How does a small helical protein hold on to a surface where greasy side chains lie among positive charges? It must cover the former while accommodating the latter. That is the problem posed by this site on large ribosomal subunit protein mL53 from Lipomycetaceae. Every structure and outcome here is computed, and none is measured.

Target sequence: MMTKYFTSAIVRFDPLSQRKTARIFLARIPPTTRNLIKIRTEFLGKSSTDKPLISVTFRDGKTIDIDPSKESIGDVIERLDRHSRALHLQEQMNS

Starting binder: SEEEEDRDLLDDIRFLEFLIDELEIMRRNGEGENSPDFRRIFIEAKIRLIIAKAKMIKKAARQ

Structure prediction before any mutation:
Amino acid sequence: MMTKYFTSAIVRFDPLSQRKTARIFLARIPPTTRNLIKIRTEFLGKSSTDKPLISVTFRDGKTIDIDPSKESIGDVIERLDRHSRALHLQEQMNS
Amino acid sequence: SEEEEDRDLLDDIRFLEFLIDELEIMRRNGEGENSPDFRRIFIEAKIRLIIAKAKMIKKAARQ
Repeated sequence: MMTKYFTSAIVRFDPLSQRKTARIFLARIPPTTRNLIKIRTEFLGKSSTDKPLISVTFRDGKTIDIDPSKESIGDVIERLDRHSRALHLQEQMNS
Repeated sequence: SEEEEDRDLLDDIRFLEFLIDELEIMRRNGEGENSPDFRRIFIEAKIRLIIAKAKMIKKAARQ
């Protein structure tokens, strides 16, 4: 998962749930970049009415919102990496 | 496969370490510390981390 172009992330999830997508997303953020990304976590309890969410904001201000209860971690990474590759190419063209 | 199981175990450990760090920050800031869900999640995360690390040590000892 290419995290270089992430500026912030909001992750709303149940940390004890069987669904792994949000947990693996957080696990895949390298410790070296964790301090560079503003990560806000919101824990869902059993009585919560809020929906699960992964929301990633990139350096260009684009935000991608993902429902981690409906998407696999592989699909999530592919969607995020697609935009990261576009920004990487743009950075190379500007250098 | 054993490589896939090792990755799953590493993902679990990294997540649990992140979760415990976040819960410590929340407790220090006075956020949620009176909630029954906060205490339950904190205790469960610590137990799961101990189990995951013990599994990793066992796997290393078999090689």

The binder has two helices. On the first, F15 rests against target F13, P15, R23 and L26, and F18 against target L26, R34 and T41. Binder L19, L23 and M26 gather at target F43, while binder D11 pairs with target R28. From the second helix, I41, E44 and R48 meet target L16. All swaps are in the binder.

## Design 1

Problem: What do R14K, F15R and R48E do to the starting binder?

Solution: Predicted affinity falls sharply, and the binder cannot be placed reliably. F15R puts a charge where a ring lay against largely nonpolar residues, close to positive target R23. That is a plausible cause, though the other swaps may contribute.

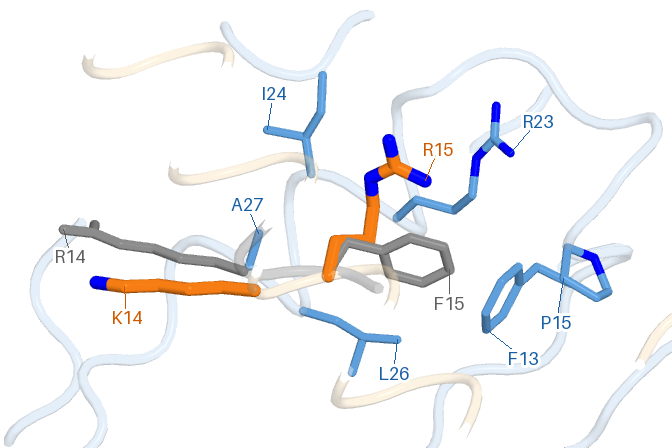
F15R and R14K near target F13, P15, R23 and A27, with old side chains gray, new ones orange and target residues blue. In every panel, a dashed line is a polar contact in that particular model; the text counts only contacts that most of the models share.

## Design 2

Problem: How does the starting binder respond to the aromatic swaps D11Y, F15W and E44W?

Solution: It becomes a far poorer predicted binder, with no dependable docking arrangement. Tyrosine lacks the charge that paired with target R28, and the tryptophans may be too bulky for the spaces beside target P15 and L16.

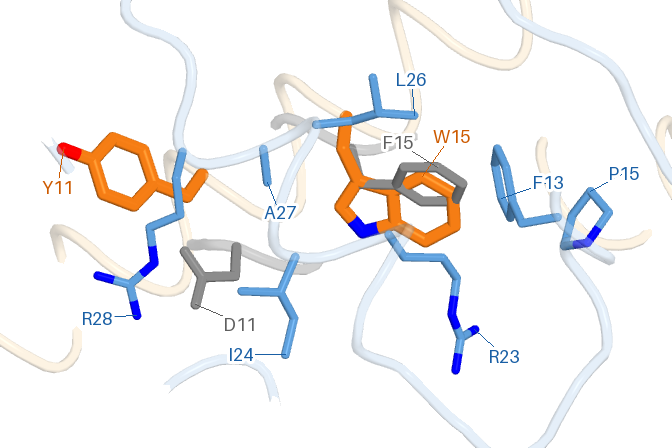
F15W and D11Y beside target F13, P15, R23 and R28.

## Design 3

Problem: What follows from D37L and I43A on the starting binder's second helix?

Solution: Computed binding goes up greatly, making this the best design so far, and both swaps carry forward. Binder D37 only grazed target G45, whereas leucine settles against it. Binder F18 also gains target I39, and binder I41 gains target F43. Leucine is easier to bury than aspartate, which may help, but I43A could matter too, despite making no lasting contact.

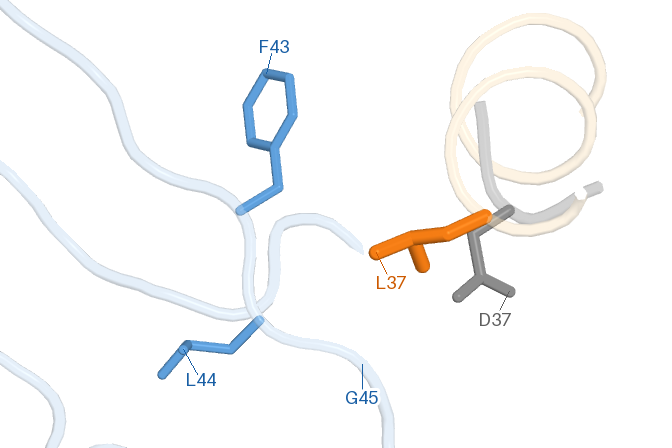
D37L beside target F43, L44 and G45.

## Design 4

Problem: What if E44D and R48N shorten two side chains in the best design so far?

Solution: The design is predicted to bind more weakly, and the swaps are dropped. Both original residues leaned on target L16; D44 now just brushes it and N48 loses touch. Binder F15 and L19 also leave target P15, suggesting that lost reach loosens the neighbouring packing.

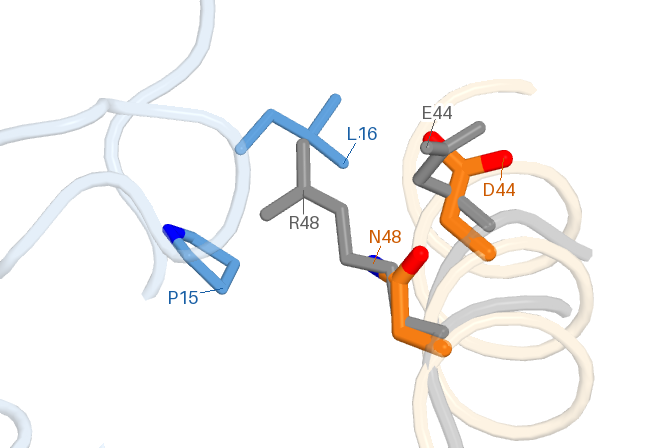
E44D and R48N near target P15 and L16.

## Design 5

Problem: What happens when D11V and R14F trade charges for hydrophobic groups?

Solution: This scores far below design 3, and its placement is uncertain. Valine cannot keep the salt bridge to target R28, and a rigid ring may fit against target A27 less easily than flexible arginine.

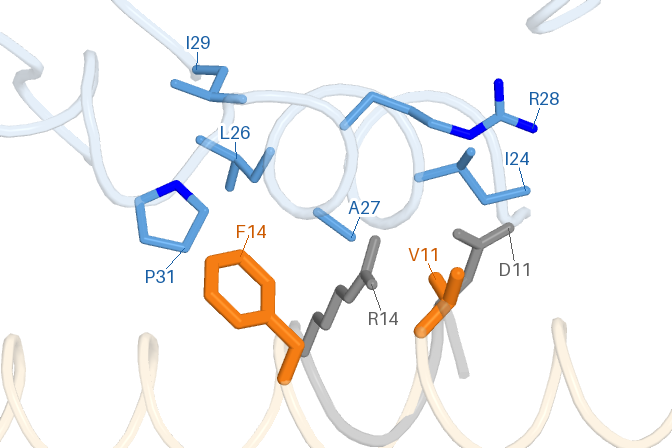
R14F and D11V near target I24, A27 and R28.

## Design 6

Problem: Where do L19V and R48E take the prediction?

Solution: Computed binding drops well below that of design 3. Binder L19 reached target P15 and F43, but the shorter valine only skims F43, and binder F18 loses target I39. E48 leaves target L16 to pair with target R23, while binder D12 pairs with target K20 and R23. These new salt bridges apparently cannot repay the lost packing.

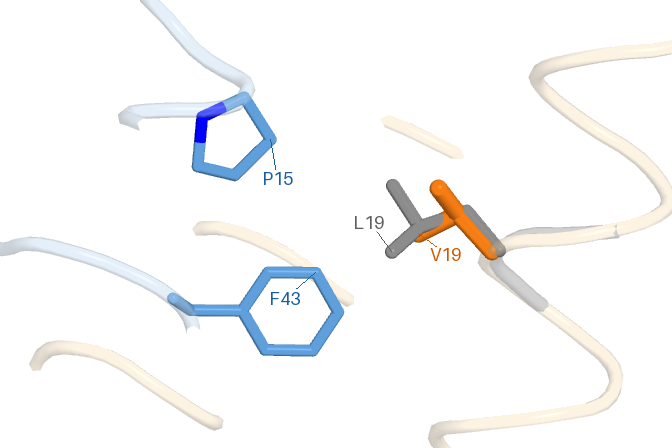
L19V beside target P15 and F43.

## Design 7

Problem: What is the effect of D11E, L37E and A54K?

Solution: Predicted affinity falls steeply from design 3, and no trustworthy complex emerges. E11 keeps the charge that paired with target R28 but changes its reach, while E37 puts a charge where leucine covered target G45. Either may hurt; binder position 54 had no stable contact to lose.

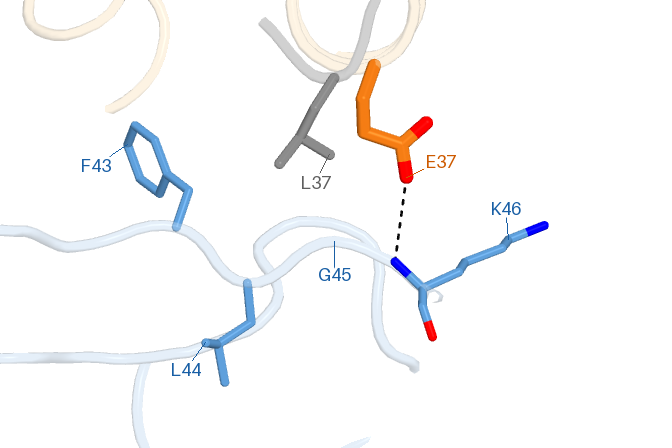
L37E near target F43, G45 and K46.

## Design 8

Problem: How does D11Q fare with A43I, which restores the starting isoleucine?

Solution: The pair scores far below design 3. Glutamine hydrogen-bonds to target R28, replacing the salt bridge. Binder R7 moves away from that arginine, but binder R48 approaches the like charge of target R23. Poorer electrostatics is one possible explanation, and an indirect effect of I43, still off the interface, is another.

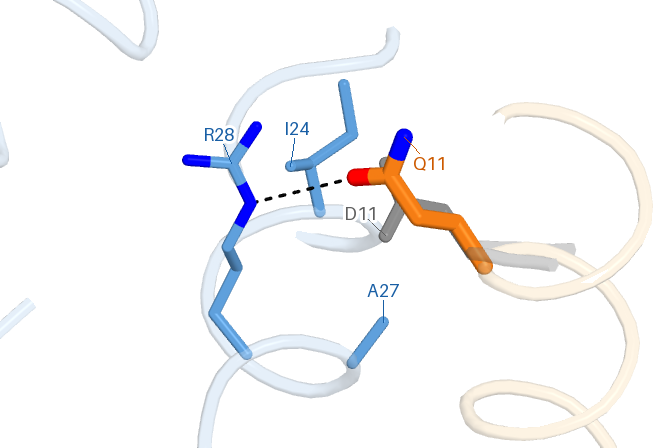
D11Q beside target I24, A27 and R28.

## Design 9

Problem: What comes of redistributing charge through D11R, L37D and R40E?

Solution: Computed binding goes down relative to design 3, and the binder shifts. R11 loses the bridge to target R28, E40 gives up the packing of R40 on target L16, and binder R14 and F15 leave target A27 and L26, respectively. New contacts may cushion the loss: D37 hydrogen-bonds to target S47, binder D12 pairs with target R23, and binder E22 meets target F43.

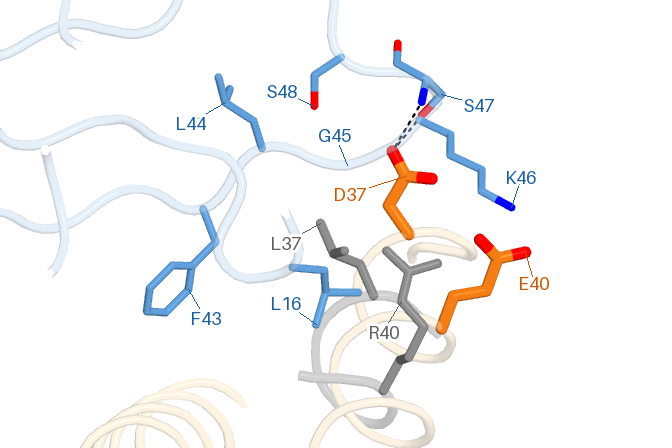
L37D and R40E near target L16, G45, K46 and S47.

## Design 10

Problem: What do F15T and L37K do together?

Solution: They give a much poorer predicted binder than design 3, with no settled position. Threonine is probably too small to span target F13, P15, R23 and L26, and lysine brings positive charge near target K46.

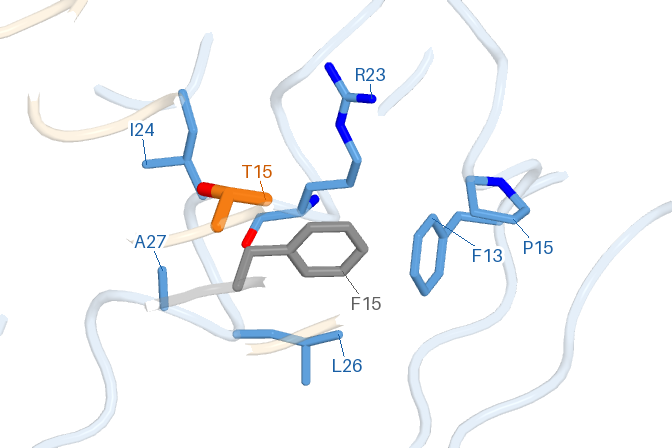
F15T facing target F13, P15, R23 and L26.

## Design 11

Problem: How do F18E, R40F and R48M play out?

Solution: Predicted affinity falls far below that of design 3, and the binding geometry is unresolved. Glutamate replaces a ring that covered target L26 and I39, probably a costly exchange even with target R34 nearby. Both replaced arginines lay against target L16, so they may share the blame.

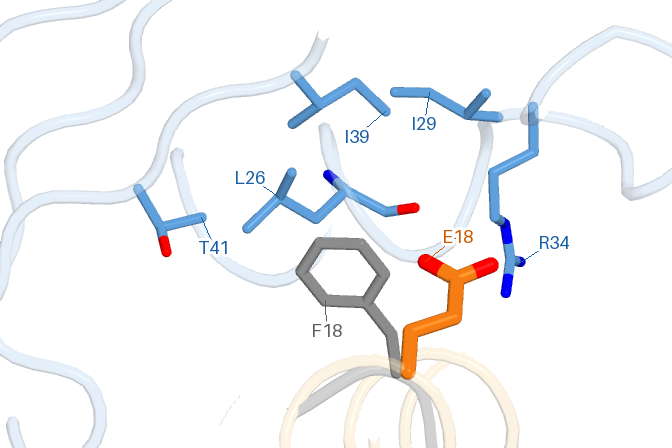
F18E, overlaid on the earlier design's pose, near target L26, R34, I39 and T41.

## Design 12

Problem: What about A54I, K59V and A60L, toward the binder's C-terminus?

Solution: Computed binding is essentially unchanged, and design 3 remains the best design so far. None of these positions engages the target before or after, so the added hydrophobic surface presumably has nothing to cover.

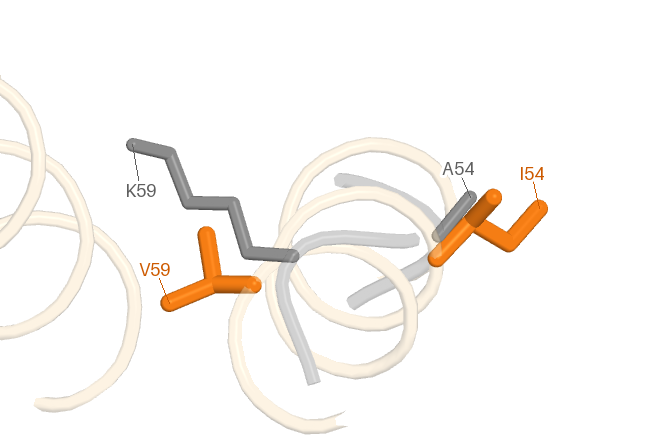
A54I and K59V, with no target residue close enough to draw.

## Design 13

Problem: What if F15W enlarges one side chain while L37A trims another?

Solution: The design is predicted to bind much more weakly than design 3, and cannot be docked with confidence. Tryptophan may crowd the site around target P15, as suspected in design 2, but alanine also offers less to target G45. Neither design isolates F15W.

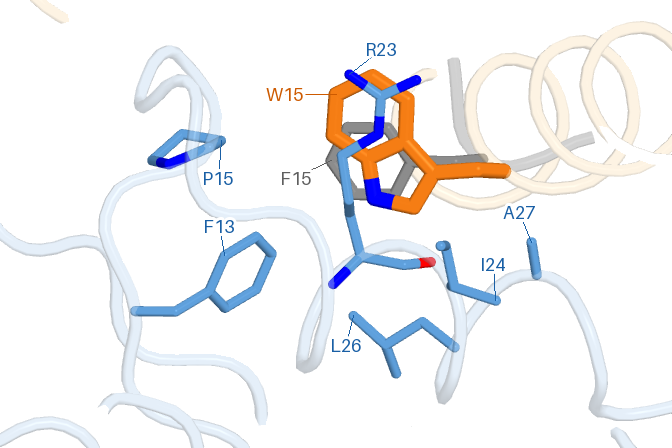
F15W beside target F13, P15, R23 and L26.

## Design 14

Problem: What results from D12E, E22T and I25T on the first helix?

Solution: Predicted affinity rises over design 3, and all three swaps join the best design so far. Binder position 22 merely grazes target T41 before and after, and positions 12 and 25 hold no regular contact. The contacts do not explain this gain.

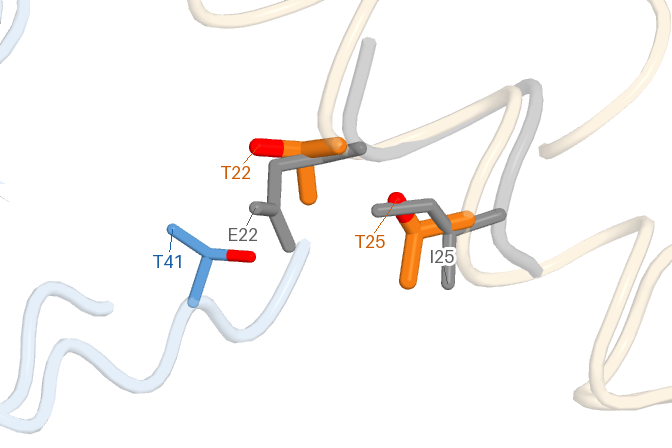
E22T and I25T near target T41.

## Design 15

Problem: How do D11A, L23M and R48Y change matters?

Solution: This scores far below design 14, with no reliable bound arrangement. Alanine removes the acid facing target R28, a likely cost, although the other swaps also alter side chains that lay against target F43 and L16.

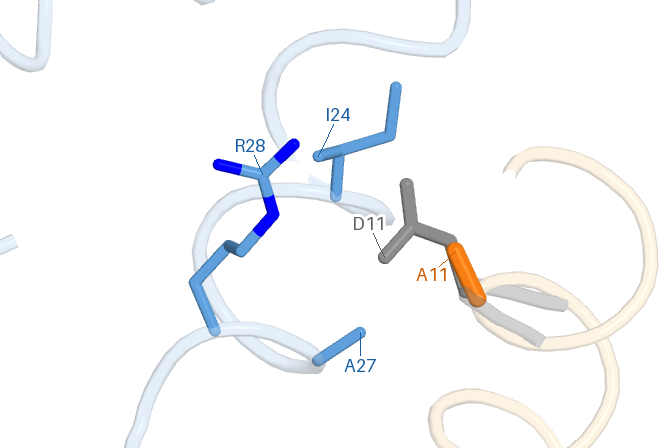
D11A near target I24, A27 and R28.

## Design 16

Problem: What happens with L16W and I50P?

Solution: The design is predicted to bind more tightly than design 14, and both swaps are kept. Binder L16 had no lasting contact, whereas tryptophan lightly touches target P15, L16 and R23. Meanwhile binder L19 loses target P15, and binder R48 loses target L16. The ring may compensate by covering the patch's edge. However, P50, though away from the target, could bend its helix, so the credit cannot be assigned.

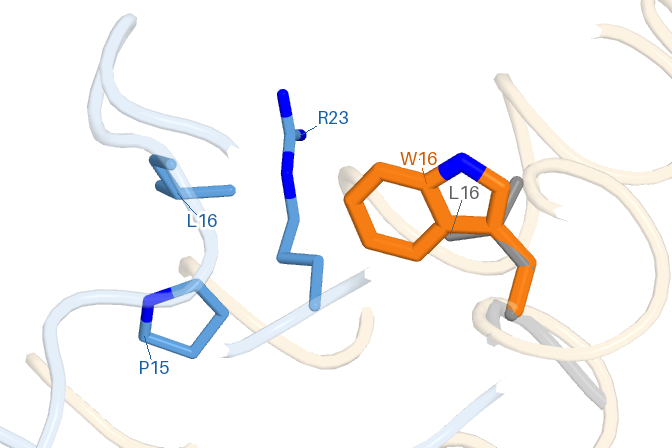
Binder L16W beside target P15, L16 and R23.

## What this target wants

Design 16 is the best overall, with a confidently modelled interface and predicted affinity far above the start. It carries D12E, L16W, E22T, I25T, L37 in place of D37, I43A and I50P.

Final binder: SEEEEDRDLLDEIRFWEFLIDTLETMRRNGEGENSPLFRRIFAEAKIRLPIAKAKMIKKAARQ

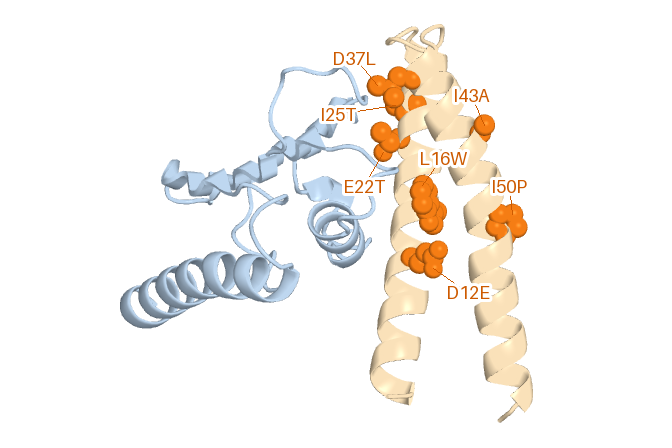
The final complex, with the target pale blue, the binder pale orange and side chains that differ from the start as orange spheres.

The predictions favor a hydrophobic face on the binder's first helix: phenylalanine at 15 against target F13, P15, R23 and L26, phenylalanine at 18 against target L26, R34, I39 and T41, and binder L19, L23 and M26 around target F43. Beside this face, they favor aspartate at 11 to pair with target R28. On the second helix, they favor nonpolar L37 and I41 near target F43, with long side chains at 40 and 44 reaching target L16. Tryptophan is accommodated at binder position 16, on the rim.

They disfavor designs that resize F15, put charge at binder positions 15, 18 or 37, shorten L19 or E44, replace D11, or trade packing for salt bridges. Extra hydrophobic residues near the C-terminus bring no predicted gain. Because the swaps come in groups, each single-position preference remains an inference.